The target is a bacterial MoaD/ThiS family protein.

Target sequence: MATVFLSPDLRELAGGQTKVHVLGQTVRAVVDELDVQFPGMKDRLCNGAYFKPSQTVAVDDIAYTNRVAMYQEVGPDSEVHFITAISGG

Starting nanobody (VHH), numbered sequentially along the chain: ELQLVESGGGLVQAGGSLTVSCAASGRTISDYIMGWSRQAPGKERELVAGINRRGTTNYADTVKGRFTISRDNAKNTLYLQMNSLKPEDTAMYYCAAHLLERDGDNPAYWGQGTQVTVSG

Modelled complex:
């Protein structure tokens, strides 16, 4: 299972957990599984089928945004970080 | 607090080259994963190039072979070398830095952007 590190704005949907373990072979599959386990996660992260413009995801230390992010491969030992901008636009 | 300031944008003819820079202050960039994103009018911001803490790079398909990201940790600066520029590369270019922490507190920092305009 991938280890997903939840940003502060996501933790309330997961009972305050800072990290969770999910199945998924792509970022999309991971987001879908997060939403199944914790309803509302997809709405926080996405506009429809893709991430909100402000949302970044890092898979094994490589940052992705937008549509490209959803297609990235996720391994069984991958670390996934959701990152929301703090400053700037 | 990490602050990022982009520079080096300007007007360039199609087929030309340009280097944009991102000067960091307040923190050293060595612990951050970093990248360049761009936003054209009426379009969503897109990641064009990224570089992780070990120097591994990734590029959008639209810029592969033309753009090169690099970092100089001693100068605390991130670069984007853009070659073979096309009118569709016209955009505001933003520098970003992401600190990944195992407790899930993963702040991201963005600069204000530098305009690159490519004319035919």

All structures and outcomes here come from comparing computed models of the complex, and none is measured.

## Step 1: L100H

The binder's L100, in CDR3, lies against target A58, D61, H81 and I83. With L100H, the design is predicted to bind more weakly than the start, which remains the running best. The variant has no reliable pose, but a polar ring is probably a poor substitute for leucine on this partly hydrophobic patch.

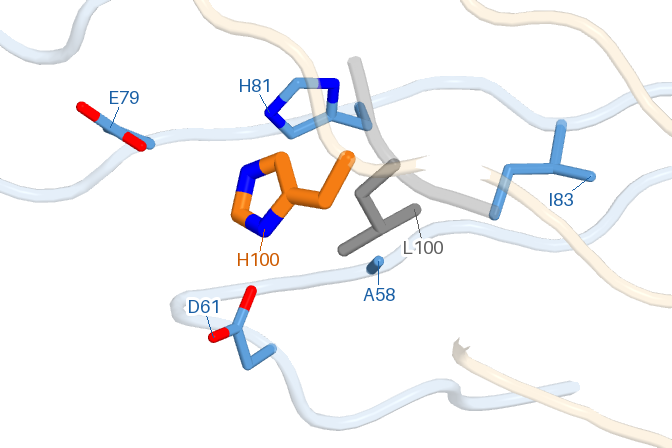
L100H beside target A58, D61, E79, H81 and I83, with the old side chain in gray, the new one in orange and target residues in blue. Here and below, any dashes link polar atoms that lie close in one sampled model; the discussion ignores those that don't recur across predictions.

## Step 2: A108F

A108F enlarges a CDR3 residue whose main chain hydrogen-bonds to that of target I86. The variant scores below the start and cannot be placed with confidence. Where two backbones approach this closely, there may be little room for a phenyl ring.

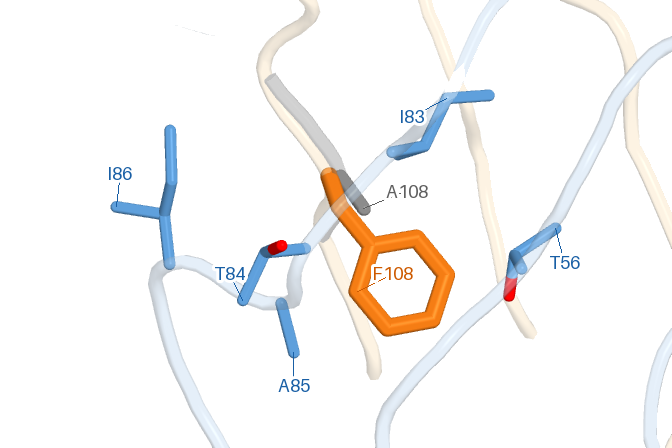
A108F laid onto the earlier design's pose, with target T56, I83, T84, A85 and I86.

## Step 3: R102Y/D103L

In CDR3, R102 rests on target F5 and forms a salt bridge with E79, while the backbone of binder D103 bonds to target R11. R102Y/D103L is predicted to bind more weakly. Its pose is uncertain. Losing the charge that pairs with E79 is a plausible cost, though the two swaps cannot be separated.

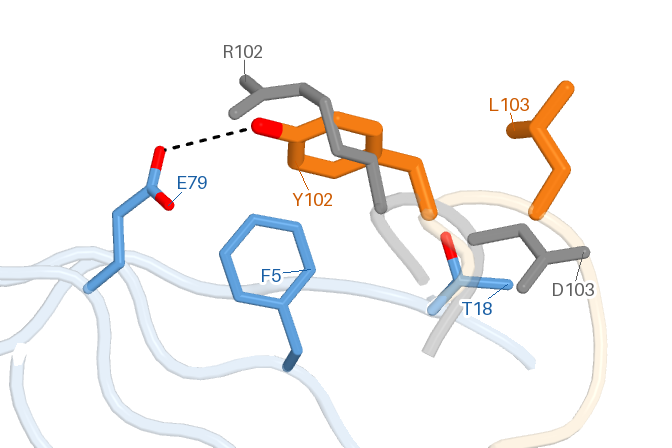
R102Y/D103L with target F5, T18 and E79.

## Step 4: I33K/E101Y

I33K/E101Y changes a CDR1 isoleucine that sits against target D61 and a CDR3 glutamate that grazes target F5 and H81. The pair scores far below the start, and no convincing complex emerges. Lysine near an aspartate looks attractive on paper, but this spot may need compact packing more than a complementary charge.

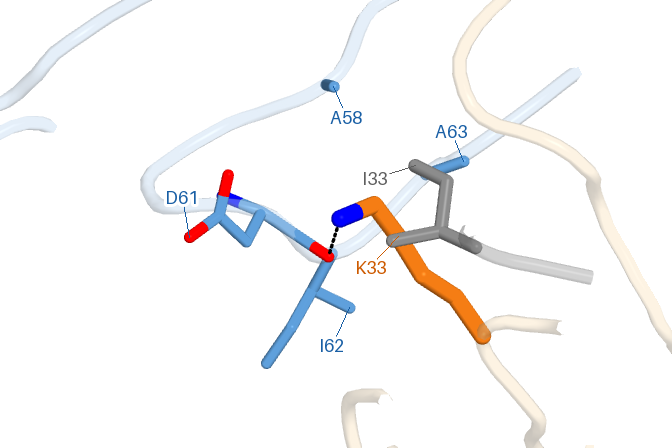
I33K with target A58, D61, I62 and A63.

## Step 5: I33N

I33N alone replaces the binder's isoleucine beside target D61 with a polar residue of similar size. Predicted binding is weaker, and the pose is unsettled. Since extra bulk is not at issue, the hydrophobic, branched character of isoleucine seems to matter.

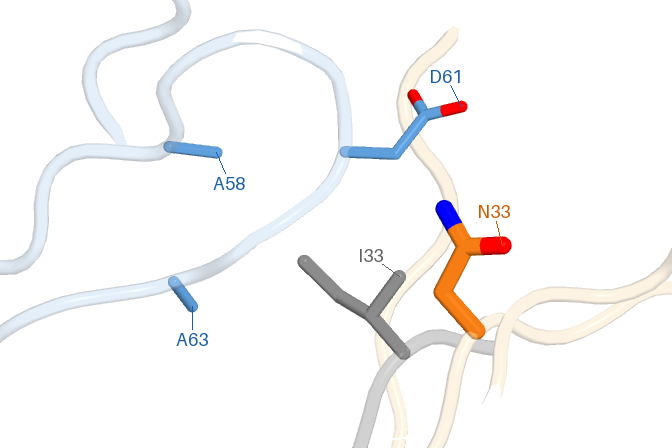
I33N with target A58, D61 and A63.

## Step 6: Y109T

Y109, at the end of CDR3, only brushes target S87. Y109T scores about level with the start and is not carried forward. The threonine makes no lasting contact, which suggests that the ring contributes little to the interface.

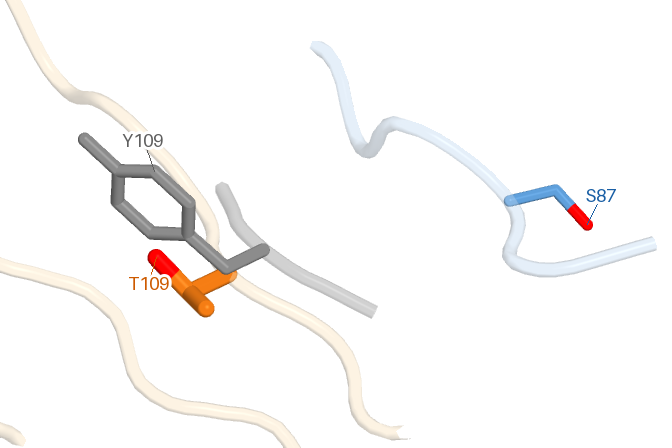
Y109T with target S87.

## Step 7: P107R

P107R replaces a CDR3 proline that leans on target I86. This design is predicted to bind more tightly and becomes the running best.

The arginine itself only skims target I83, but contacts shift along the loop. The backbone of binder E101 now bonds to target H81, and binder D105 settles against target P8, while binder G104 gives up its backbone bond to target R11. The likeliest reading is that removing proline's constraint lets CDR3 lie more favorably on the target.

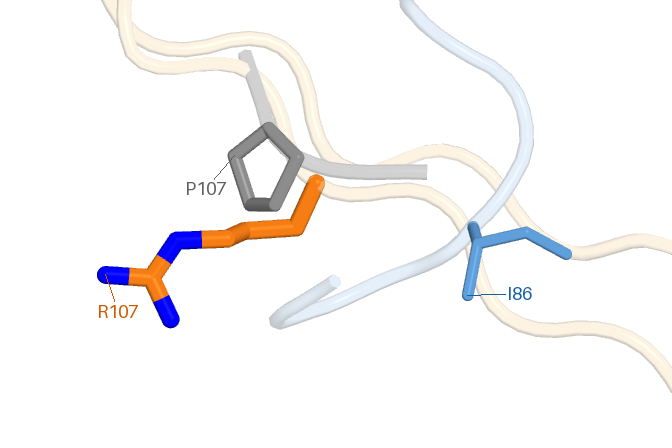
P107R with target I86.

## Step 8: I33R/R102K

Binder I33 touches target D61, and binder R102 meets target F5 and E79, close to the like charge of target K19. I33R/R102K scores far below the running best, with no dependable pose. Lysine preserves the charge at 102, so suspicion falls on the long, charged residue at 33, although the flat guanidinium of R102 may also be missed.

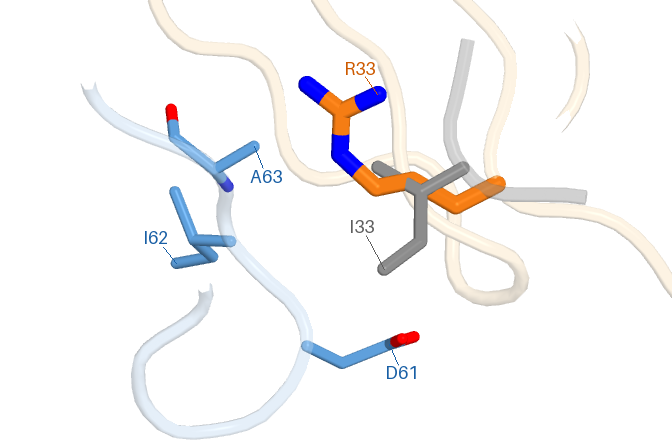
I33R with target D61, I62 and A63.

## Step 9: N58I/G104T

N58, in CDR2, lies on target I62 and hydrogen-bonds to the backbone of A63. G104, in CDR3, lightly touches target F5 through P8 and R11. N58I/G104T is predicted to bind more weakly.

I58 keeps the packing without the hydrogen bond, and the T104 backbone bonds to R11. Elsewhere, binder R45 gains a bond to target N66 and binder H98 reaches target T56 and A63, while binder E44, L47 and L100 lose target P53, T65 and D61, respectively. The missing bond at 58 may matter, but so broad a rearrangement leaves the cause open.

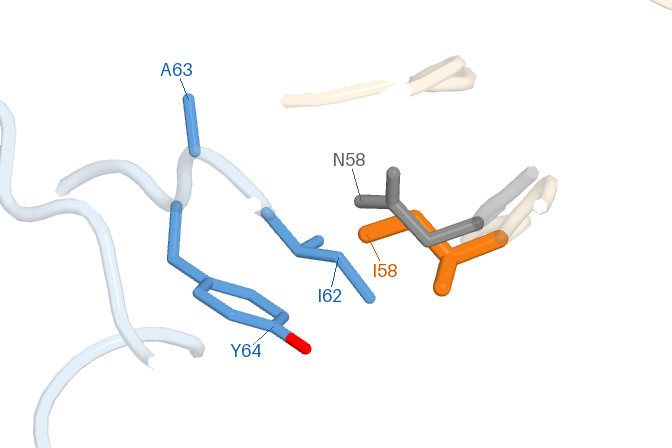
N58I with target I62, A63 and Y64.

## Step 10: N58D/A108M

N58D/A108M alters the binder's asparagine beside target I62 and A63, along with the alanine whose backbone now bonds to target S87. The result scores below the running best and gives no trustworthy pose. Aspartate would bring negative charge toward target D60 and D61, and methionine may crowd position 108 as phenylalanine might have. Either could account for the loss.

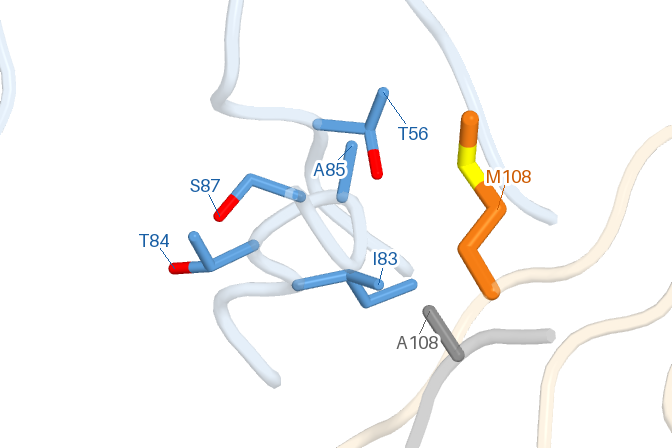
A108M with target T56, I83, T84, A85 and S87.

## Step 11: Y32F/H98F

Y32, in CDR1, has no stable contact with the target, while H98, in CDR3, rests on target I83. Y32F/H98F is predicted to bind far more tightly, and both swaps join P107R in the running best.

F98 spans target T56, A63 and I83, and the binder's framework L47 gains contact with A63. F32 still does not engage the target. A nonpolar ring probably suits this largely hydrophobic surface better than histidine does. The contacts point to H98F, but neither swap is tested alone, and F32 could help indirectly.

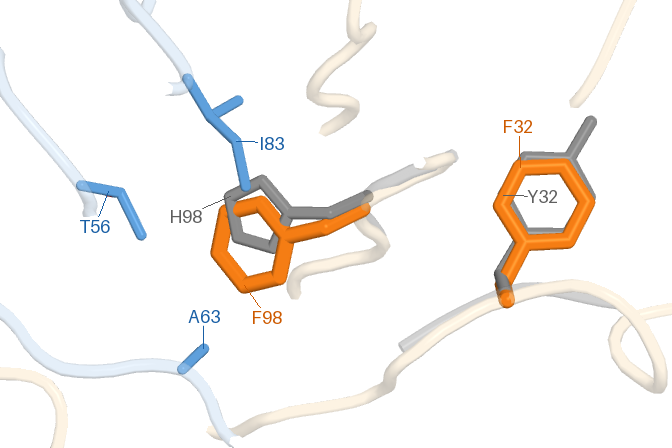
Y32F/H98F with target T56, A63 and I83.

## Step 12: R53H/E101Y

R53, in CDR2, forms a salt bridge with target D61, and the backbone of binder E101 bonds to target H81. R53H/E101Y scores above the running best and takes its place.

H53 now lies against D61, and Y101 only grazes target F5 and H81. Nearby, binder N52 gains a hydrogen bond to the D61 backbone, and binder T56 meets target I62. A shorter residue at 53 may let CDR2 seat more closely, or removing an acid at 101 may suit a face that carries target D61 and E79. That Y101 is tolerated here also suggests I33K was the trouble in step 4.

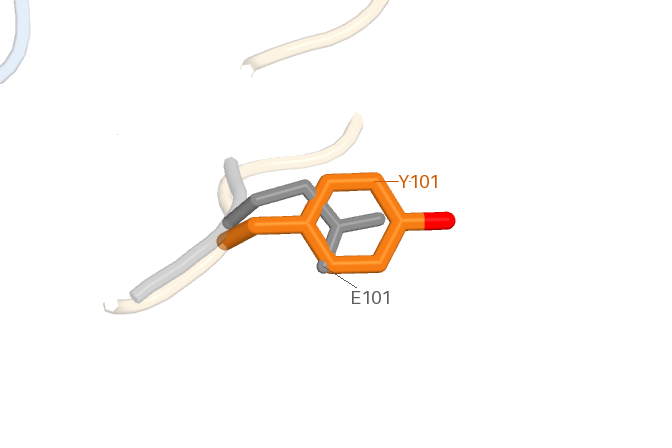
E101Y, with no target residue near enough to be drawn.

## Step 13: D103S/G104W

In CDR3, the D103 backbone bonds to target R11, and G104 passes lightly over target F5, L6, S7, R11 and F82. With D103S/G104W, predicted binding is far weaker.

S103 has no persistent contact, the W104 backbone takes over the bond to R11, and binder D105 gains a salt bridge to that same arginine. These contacts do not explain so large a drop. Perhaps the loop is strained when tryptophan replaces its flexible glycine.

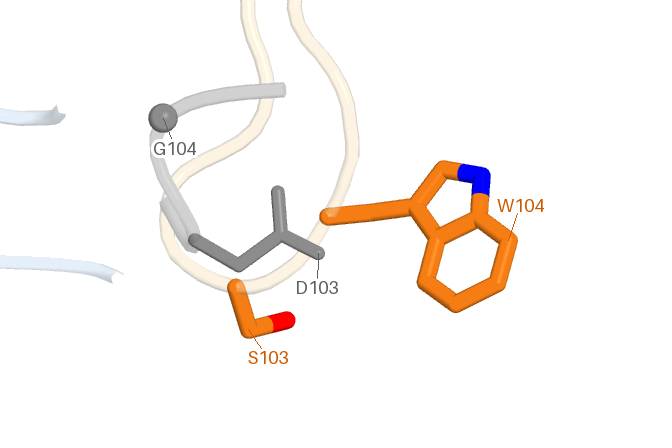
D103S/G104W with the old binder laid onto the new pose and no target residue near enough to be drawn.

## Step 14: I33Y/N106Q

Binder I33 sits against target D61, while N106, in CDR3, contacts target H81 and I83 and hydrogen-bonds to the F82 backbone. I33Y/N106Q scores far below the running best and cannot be docked with any certainty. Tyrosine may be too large for position 33, and glutamine's extra methylene could push the amide past its partner.

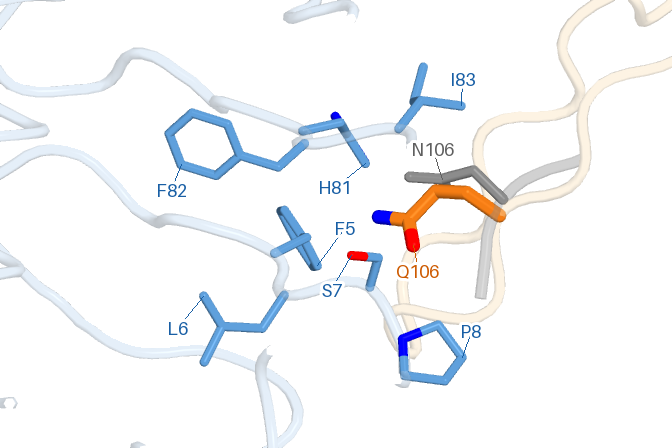
N106Q with target F5, L6, S7, P8, H81, F82 and I83.

## Step 15: R102W/D105L

R102W/D105L replaces the binder's arginine at target F5 and E79 and its aspartate at target P8. The variant is predicted to bind far more weakly.

W102 has no salt bridge and hardly reaches F5. L105 stays on P8, and binder L100 slips off target D61. Losing the arginine's contacts probably contributes, and two hydrophobic residues may sit poorly in this otherwise polar stretch of loop.

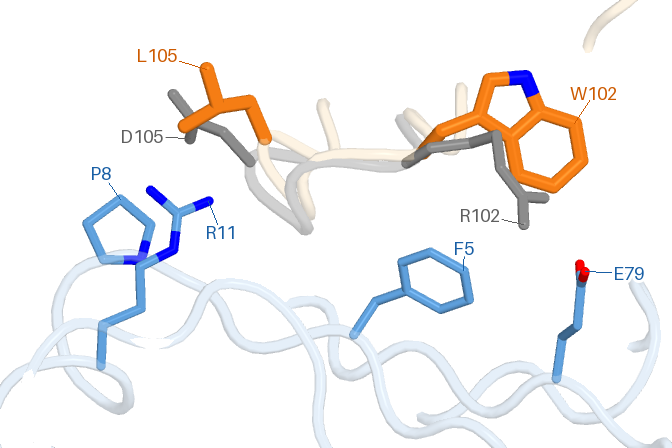
R102W/D105L with target F5, P8, R11 and E79.

## Step 16: N106D

N106D puts an acid in place of the binder's amide that lies on target H81 and I83 and bonds to the F82 backbone. Predicted binding is essentially unchanged, and the running best keeps N106.

D106 retains the packing and hydrogen-bonds to H81 instead, so one polar contact apparently compensates for the other. Binder L100 and D105 lose touch with target D61 and P8, respectively, at no evident net cost.

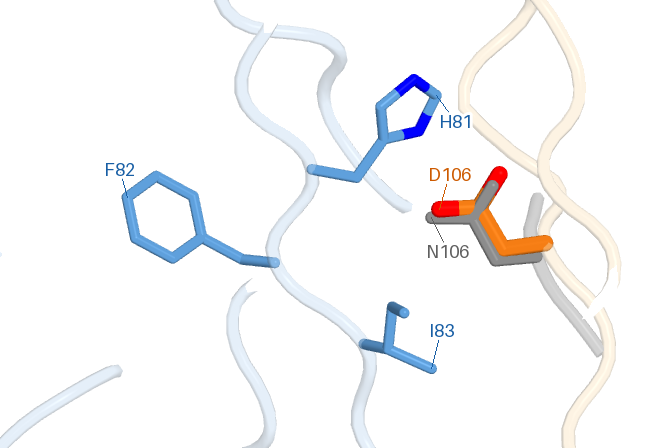
N106D with target H81, F82 and I83.

## Step 17: R102S/N106S

R102S/N106S shortens two CDR3 side chains, the first engaged with target F5 and E79 and the second with target H81, F82 and I83. The design scores below the running best.

S102 makes only glancing contact with F5, while S106 bonds to H81 and stays against I83. Binder T56 loses target I62, and binder D105 loses target P8. Because a similar exchange of hydrogen bonds at 106 was neutral in step 16, the missing arginine is the likelier cause.

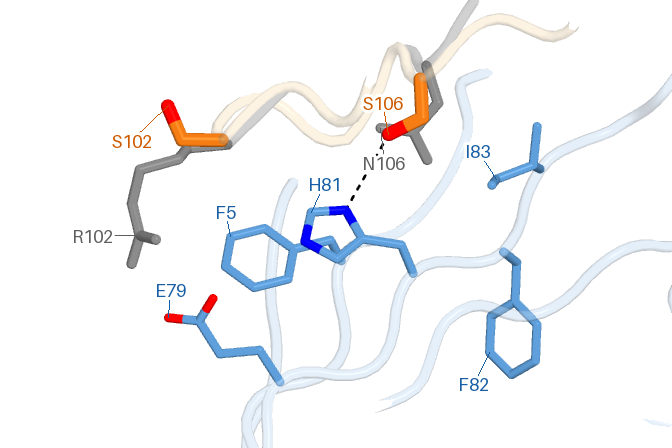
R102S/N106S with target F5, E79, H81, F82 and I83.

## Step 18: R102N/N106H

R102N/N106H again changes the binder's arginine at target F5 and E79 and its asparagine along target H81 to I83. This pair is predicted to bind more weakly.

N102 scarcely meets F5, and H106 rests on I83 while bonding to the backbone of target T84. Binder F98 loses target T56, and binder L100 loses target A58 and D61. Both the absent salt bridge and the looser central packing could contribute.

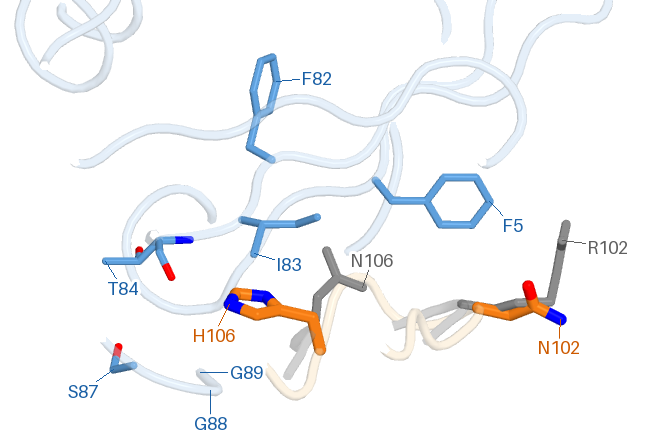
R102N/N106H with target F5, F82, I83, T84, S87, G88 and G89.

## Step 19: I33E/H53N

Binder I33 and H53 both press against target D61. I33E/H53N scores far below the running best, leaving no reliable pose to inspect. Repulsion between the new glutamate and D61 is a likely reason, though the loss of the histidine ring may add to it.

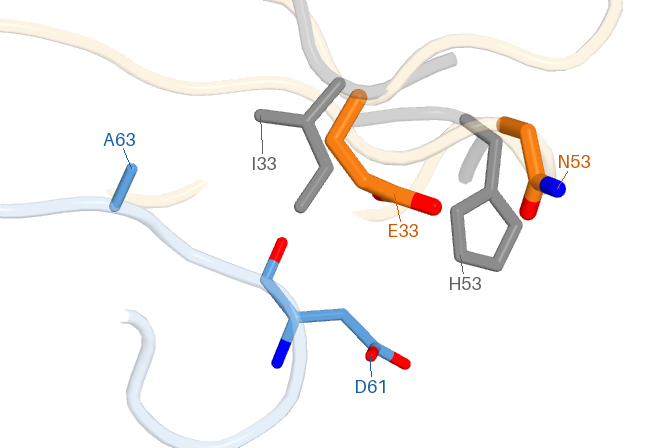
I33E/H53N with target D61 and A63.

## The overall best design

The best design is the one from step 12, carrying Y32F/R53H/H98F/E101Y/P107R. It is predicted to bind far more tightly than the start, and its interface is modelled with confidence.

Final sequence: ELQLVESGGGLVQAGGSLTVSCAASGRTISDFIMGWSRQAPGKERELVAGINHRGTTNYADTVKGRFTISRDNAKNTLYLQMNSLKPEDTAMYYCAAFLLYRDGDNRAYWGQGTQVTVSG

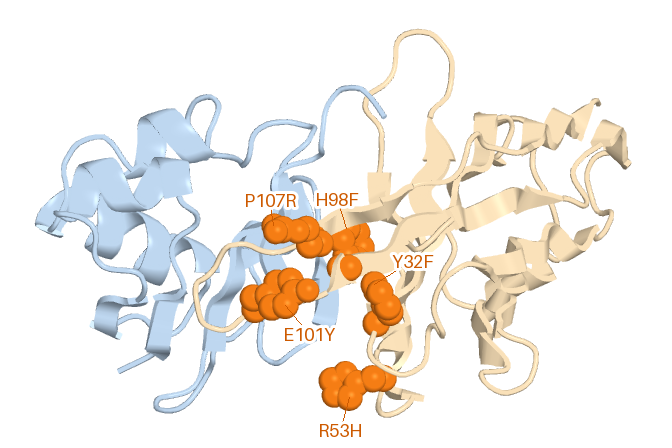
The whole final complex, with the target in pale blue, the binder in pale orange and the side chains that differ from the start as orange spheres.

## What this target wants from a binder

The predictions favor hydrophobic CDR3 side chains on the target's strands: phenylalanine at binder 98 over target T56, A63 and I83, and leucine at binder 100 over target A58, H81 and I83. Beside these they favor arginine at binder 102, which lies on target F5 and pairs with E79 despite the nearby K19. Every variant lacking that arginine scores lower, although each carries a second swap. Binder 106 accepts asparagine or aspartate, both short side chains that can pack and hydrogen-bond along target H81 to I83. At binder 107, arginine is preferred to proline, probably for the sake of loop shape.

Around target D61 to A63, the favored arrangement is isoleucine at binder 33, with CDR2 asparagines 52 and 58 bonding to the target backbone. Histidine serves at binder 53, and binder R54 supplies a salt bridge to D61 in the final model. Framework E44 and L47 extend the interface to target P53 and T65, whereas binder 32, 101 and 109 make little direct contact.

The predictions argue most consistently against charged, polar or bulky replacements for I33. They also disfavor histidine at binder 100 and large side chains at 108, and, on the evidence of paired swaps only, replacing D103, G104 or N58. Added hydrophobic surface appears to pay where it meets the nonpolar patch around target I83, while the CDR3 stretch from 102 to 105 fares best with its charged residues and its glycine intact.